# A minibinder against H/ACA ribonucleoprotein complex subunit 2

The target is H/ACA ribonucleoprotein complex subunit 2 from Delphacidae.

Target sequence: MEDVTIKQEPMDAEEMNGANVSIRDLSYDAKLKFVNAIAKPMADKKMSKKLLKLLKKAKSHSSKDSVRHSLKDVQRRLLRKEKGIVVLAGNVSPIDLYTHFPILCEENNVPYCFVPTRDDLGQAMGFSHMGPVCVLIKPEADYQELYDECWEKLKLLPTPV

Starting binder: SREMAYRIFEMFALGTLEMFKEGEISRKTAIHVVRLHVRMAKKAGADVERIERLKDRVLGEIQ

In silico complex, binder last:
Amino acid sequence: MEDVTIKQEPMDAEEMNGANVSIRDLSYDAKLKFVNAIAKPMADKKMSKKLLKLLKKAKSHSSKDSVRHSLKDVQRRLLRKEKGIVVLAGNVSPIDLYTHFPILCEENNVPYCFVPTRDDLGQAMGFSHMGPVCVLIKPEADYQELYDECWEKLKLLPTPV
Amino acid sequence: SREMAYRIFEMFALGTLEMFKEGEISRKTAIHVVRLHVRMAKKAGADVERIERLKDRVLGEIQ
Repeated sequence: MEDVTIKQEPMDAEEMNGANVSIRDLSYDAKLKFVNAIAKPMADKKMSKKLLKLLKKAKSHSSKDSVRHSLKDVQRRLLRKEKGIVVLAGNVSPIDLYTHFPILCEENNVPYCFVPTRDDLGQAMGFSHMGPVCVLIKPEADYQELYDECWEKLKLLPTPV
Repeated sequence: SREMAYRIFEMFALGTLEMFKEGEISRKTAIHVVRLHVRMAKKAGADVERIERLKDRVLGEIQ
């Protein structure tokens, strides 16, 4: 089966043309203007920073399995009942195509939330361009304490479903 | 675009079927997840006739 290329044009880059500012350089509050209303639960500024720090640490870990970001692979792993933390981007369109991820996470007791943009995820992973729609972060000894803190905080978030 | 929405749906639906054929998920789970993908793809604006055609093919191979 051929993989579908998951490319989305950045939402409304033209709003930023007059300032020569990329979306990744915007403040947290400015990024929220590009977030879909159904991207819930949304991590606040403090929680977003913590999750993105976790993602950066997990991505820099030598194991290739610490972070998964292919849509097909993340779905497969959730269906296999693998555990972890899922972080989704809130500015994807059409977001409805990805709302099965929250449902799968709920069914698998995987904590999850949205961060404002794909650019947040991409920047944390060291990408120079648009980042993934979602990531699955696995625990590893190198960042276990931060992972556990994020895990506990995410389990306290109200779920919209 | 409508075409991109359909292609994303196709990827998820066929991926679910693949997992079922490989024995990684139960028939019940595969049916549940495929039906979920159908609902989400319709909400996303993909072509309903194409969605239904793929749904029927995939569910036929599971059931």

All structures and binding effects described here are computed, not measured.

## The paired binder helices

The first step makes two swaps, Ile8Met and Val33Ile. Ile8, on the binder's first helix, packs against target Leu97 and Tyr98, while Val33, on the second, meets target Leu79. The pair is expected to weaken the complex greatly, so the starting design remains the parent, the best design so far. No reliable pose emerges. Both swaps keep the hydrophobic character, which suggests that shape matters at one site or both.

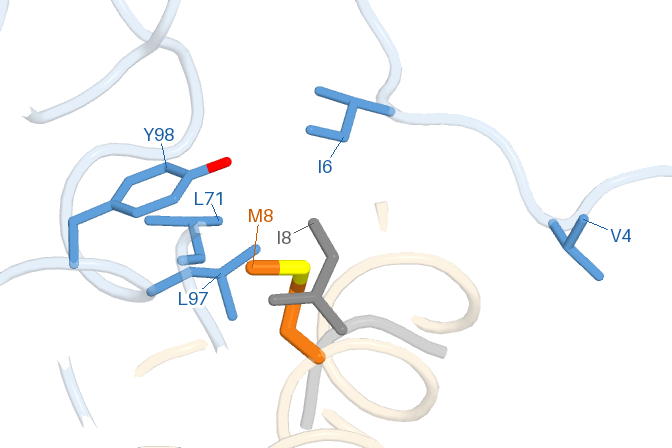
Ile8Met near target Leu71, Leu97 and Tyr98, with the old side chain gray, the new one orange and target residues blue. These views use one predicted model apiece and draw its polar contacts as dashes; the text follows the consensus of the predictions, so the two can differ.

His32Phe and Leu36Met alter the second helix, where His32 hydrogen-bonds to target Glu107 and Leu36 rests on target His100 and Ile103. Applied to the parent, they disfavor predicted binding and are dropped. The variant's placement is uncertain. Phenylalanine cannot supply that hydrogen bond, a plausible cost, though the methionine may also contribute.

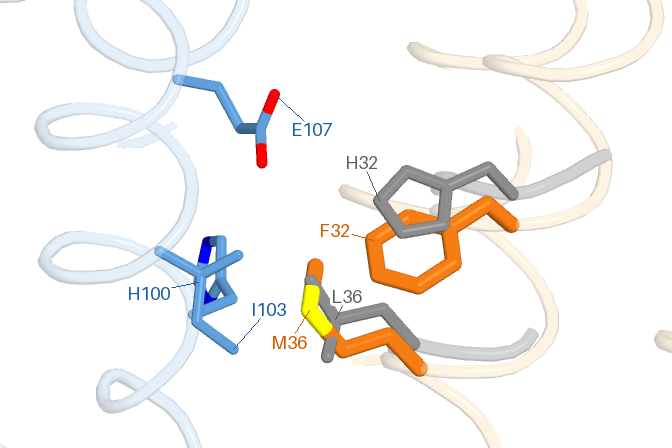
Leu36Met and His32Phe beside target His100, Ile103 and Glu107.

Phe12Leu changes a first-helix residue that packs against target Leu71, Gln75, His100 and Phe101, with a backbone hydrogen bond to Gln75. Its predicted effect is to strengthen binding, and the variant becomes the parent. Leucine keeps only the Leu71 contact and the backbone bond, so the contacts do not explain the gain. A smaller side chain may let the helix settle more comfortably.

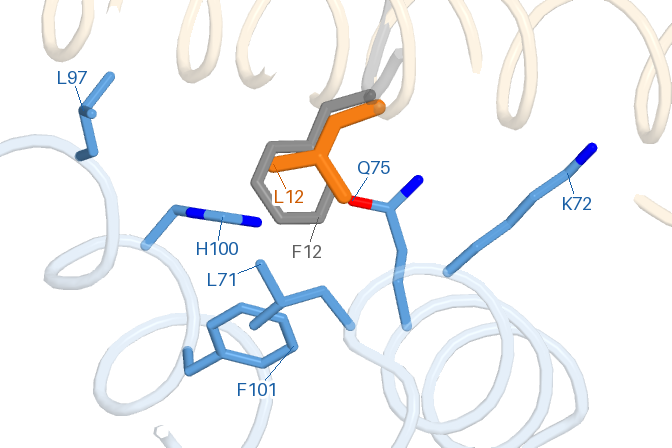
Phe12Leu among target Leu71, Gln75, His100 and Phe101.

Met40Tyr and Ala44Phe put rings near the end of the second helix, where Met40 touches target Thr99 and Ala44 touches target Pro94 and Leu97. The binding outlook is strongly negative, and the parent stands. The model cannot place the variant with confidence, perhaps because the added bulk holds the helix off the target.

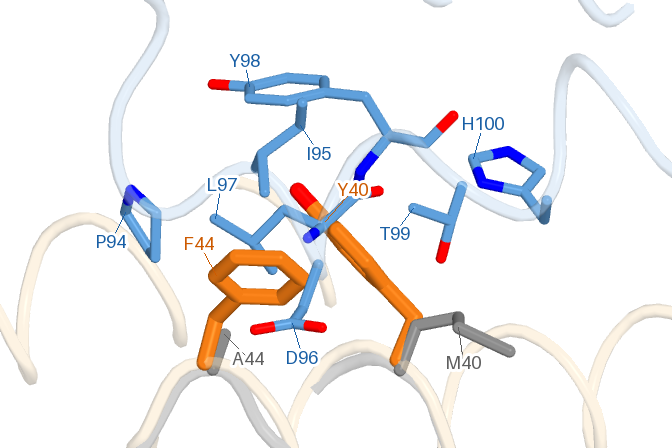
Met40Tyr and Ala44Phe laid onto the earlier design's pose, near target Pro94, Leu97 and Thr99.

## The charged edges

Glu18Asn and Lys43Gln each remove a binder charge. Glu18 forms salt bridges with target Lys72 and Arg76, and Lys43 lies against target Asp96. The swaps are expected to leave a much weaker complex and are not kept. Gln43 still reaches Asp96, but Asn18 makes no lasting contact, so the lost salt bridges are the likelier cause.

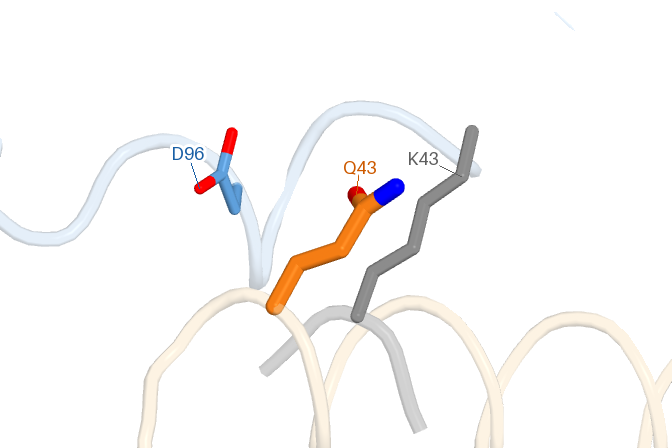
Lys43Gln beside target Asp96.

The next step combines Glu24Lys with Lys43Arg. Glu24, in the loop between the binder's helices, pairs with target Arg76 and Arg80, while Lys43 again starts against target Asp96. Together they heavily disfavor predicted binding, and the parent is retained. No dependable pose results. Repulsion between Lys24 and the arginines is a reasonable suspect, although the effect of Arg43 cannot be separated.

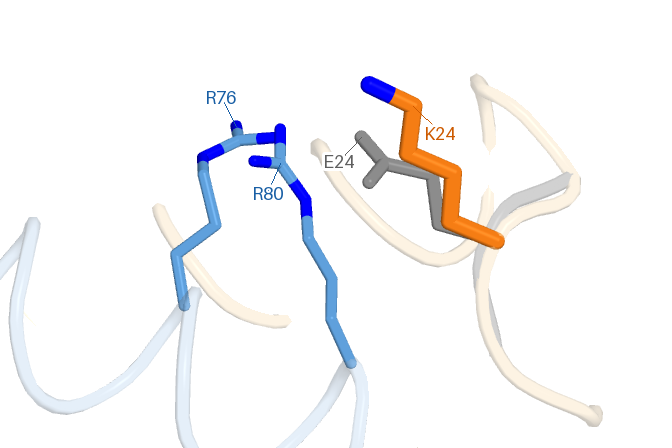
Glu24Lys laid onto the earlier design's pose, facing target Arg76 and Arg80.

## The loop and the second helix

Ile25Leu and Met40Phe replace a loop residue resting on target Leu79 and the methionine on target Thr99. Their modelled effect is to weaken binding, so neither is carried forward. Leu25 keeps its partner, and Phe40 adds target His100 and Ile103 to Thr99. The contacts offer no explanation, but they show that touching more of the target need not help.

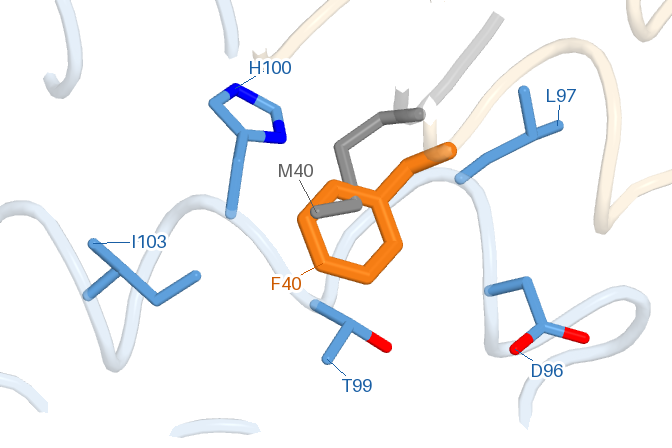
Met40Phe against target Thr99, His100 and Ile103.

Ala41Gly removes a binder methyl group that only grazes target Leu97. The outlook for binding is negative, and alanine stays. Glycine remains just as marginal to the interface, so the cost may lie within the binder, since glycine tends to destabilize helices.

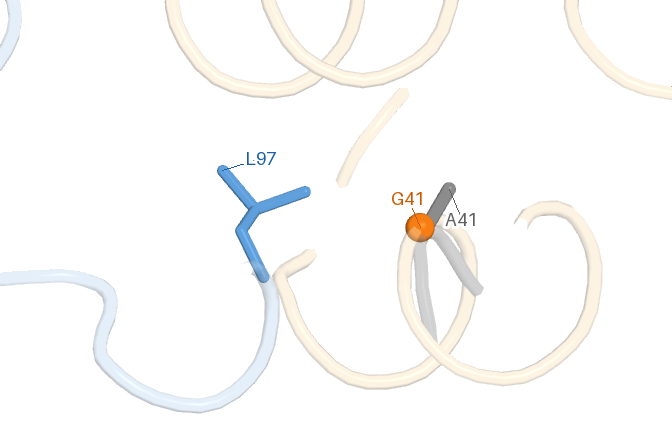
Ala41Gly near target Leu97, with the old binder laid onto the new pose.

## The binder face opposite target Gln75 and Leu97

Leu12Tyr and Met40Glu change the leucine that contacts target Leu71 and Gln75 and the methionine on target Thr99. The complex is expected to weaken sharply, and both swaps are discarded. The pose is unresolved. Tyrosine restores a ring where leucine outperformed phenylalanine, and glutamate brings charge to a packing site, so either could be responsible.

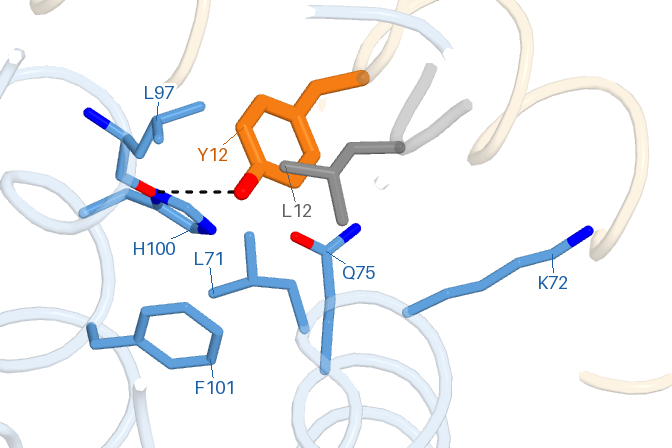
Leu12Tyr among target Leu71, Gln75, His100 and Phe101.

Thr16Ala and Ala44Ile involve the binder hydroxyl that bonds to target Gln75 and the methyl against target Pro94 and Leu97. In the parent, they strongly disfavor computed binding and are set aside. No convincing arrangement is found. Alanine cannot make the side-chain hydrogen bond, and branched isoleucine may crowd position 44.

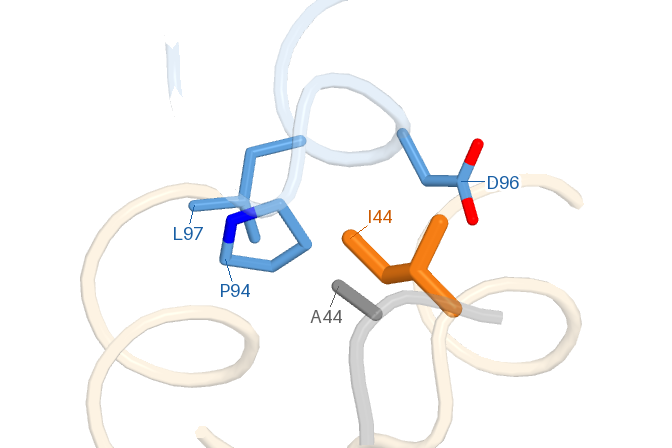
Ala44Ile near target Pro94, Asp96 and Leu97.

Leu36Tyr and Ala44Leu enlarge two second-helix residues, the first on target His100 and Ile103, the second on target Pro94 and Leu97. They reduce predicted binding severely, leaving the parent in place. Without a trustworthy pose, crowding at either site remains only a possibility.

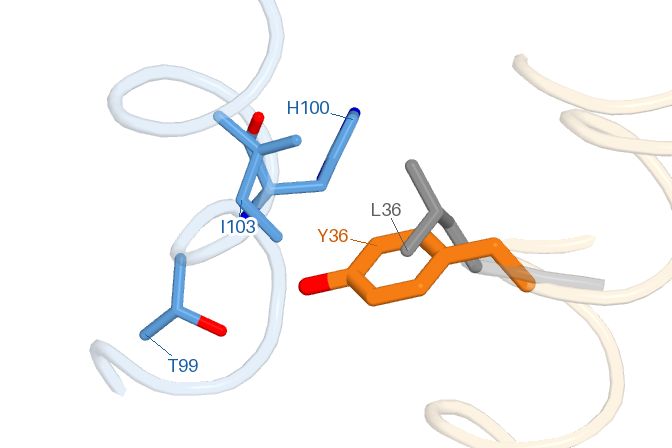
Leu36Tyr beside target Thr99, His100 and Ile103.

Glu18Asp shortens the binder acid that reaches target Lys72 and Arg76, while Ala44Trp enlarges the residue on target Pro94 and Leu97. The binding outlook is very poor, and neither is kept. The pose is again uncertain. Aspartate may fall short of its partners, but every enlargement of Ala44 has accompanied a large predicted loss, pointing to limited room there, though none was tested alone.

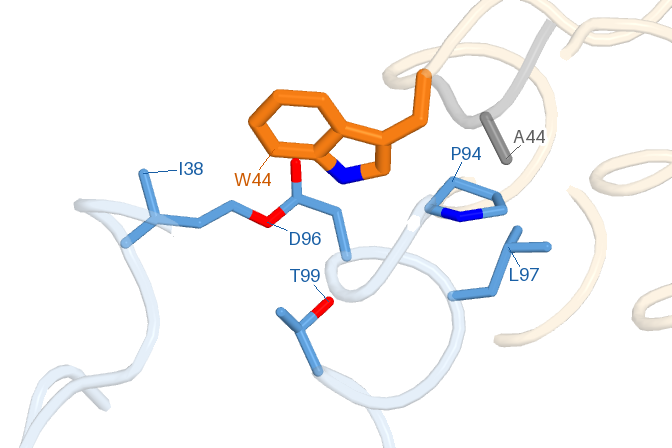
Ala44Trp near target Pro94, Asp96, Leu97 and Thr99.

Ile8Asn, made alone, puts a polar amide in place of the binder side chain that packs on target Leu97 and Tyr98. It is expected to weaken the complex considerably, so isoleucine stays. The variant has no well-defined pose, suggesting that this parent relies on the isoleucine's packing.

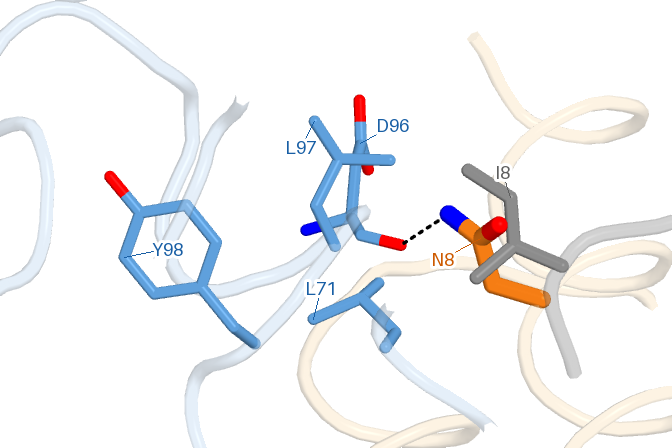
Ile8Asn near target Leu71, Asp96, Leu97 and Tyr98.

## Along the target helix from Leu71 to Arg80

Gly15Asp and Thr29Tyr change two binder residues with only glancing contacts, Gly15 with target Lys72 and Gln75, and Thr29 with target Leu79. Applied to the parent, they favor predicted binding, and both are carried forward. Asp15 packs against target Lys72 and Arg76 and forms salt bridges with both, while binder Glu18 gives up its bridge to Lys72. Tyr29 lies against target Leu79 and Lys81. Added charge pairing and added packing could each help, and their shares are unknown.

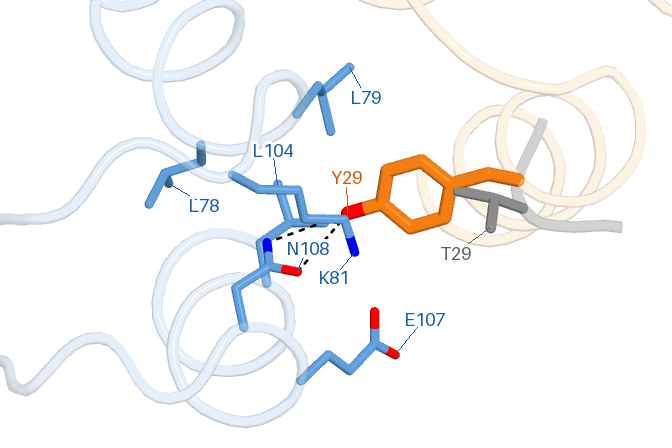
Thr29Tyr near target Leu78, Leu79 and Lys81.

Ile8Asn now returns together with His37Gln. In this parent, Ile8 only brushes target Leu71 and Leu97, while His37 hydrogen-bonds to target Gln75 and packs on target His100. The pair strengthens modelled binding and defines the new parent. Asn8 hydrogen-bonds to target Asp96, and Gln37 keeps both of the histidine's interactions. With little packing left to lose, position 8 may now tolerate an amide, although Gln37 could account for the gain. A swap's value can depend on the design around it.

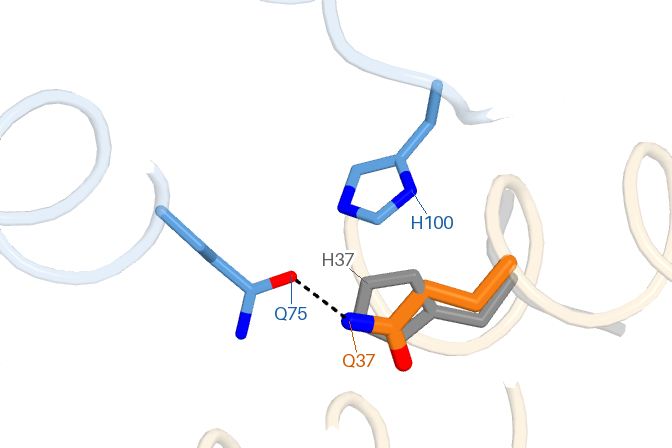
His37Gln beside target Gln75 and His100.

Met19Asp places an acid where the binder's methionine packs on target Arg76 and Leu79. The binding outlook is decidedly negative, and methionine is retained. No credible pose is obtained. Despite the nearby arginine, this site probably needs a long nonpolar side chain to cover Leu79.

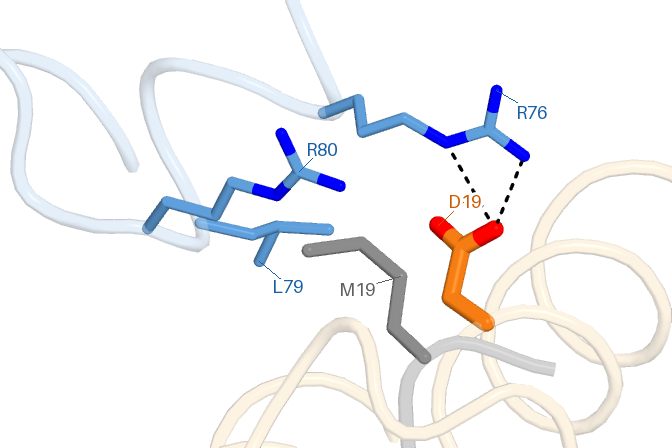
Met19Asp near target Arg76, Leu79 and Arg80.

## What the target asks of a binder

The best design carries Phe12Leu, Gly15Asp, Thr29Tyr, Ile8Asn and His37Gln. It is predicted to bind far better than the starting design, with a confidently modelled interface.

Final binder: SREMAYRNFEMLALDTLEMFKEGEISRKYAIHVVRLQVRMAKKAGADVERIERLKDRVLGEIQ

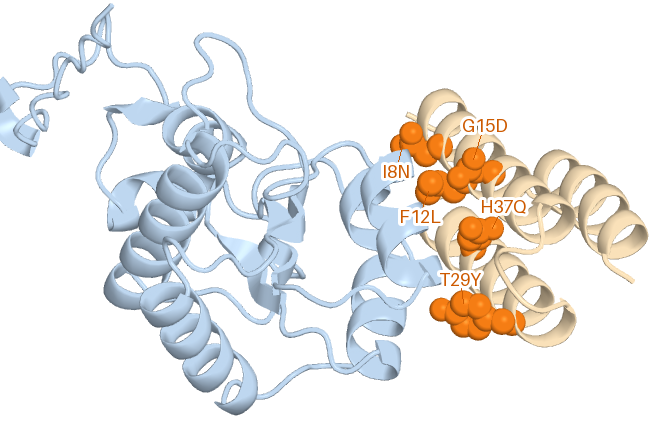
The final complex, with the target pale blue, the binder pale orange and side chains that differ from the start as orange spheres.

The predictions favor acidic binder residues at 15, 18, 22 and 24, facing the basic stripe of target Lys72, Arg76 and Arg80. Beside it, target Leu79 calls for hydrophobic cover, supplied by binder Met19, Ile25, Tyr29 and Val33. Target Gln75 is met by hydrogen bonds from binder Thr16, Gln37 and the backbone of Leu12, a position where leucine is preferred to phenylalanine.

Along the binder's second helix, the favored design keeps His32 bonded to target Glu107, Leu36 on target Ile103, Met40 across target Tyr98 to His100, and a small Ala44, now against target Ile95 and Tyr98. Binder Asn8 suits target Asp96, but is favored only alongside the other accepted swaps.

The predictions argue against aspartate at binder position 19, glycine at 41 and Ile8Asn made in isolation. Less certainly, because the swaps came in pairs, they discourage bulk at 44, aromatic rings at 36 or 40, and shortening, neutralizing or reversing the acids that face the basic stripe.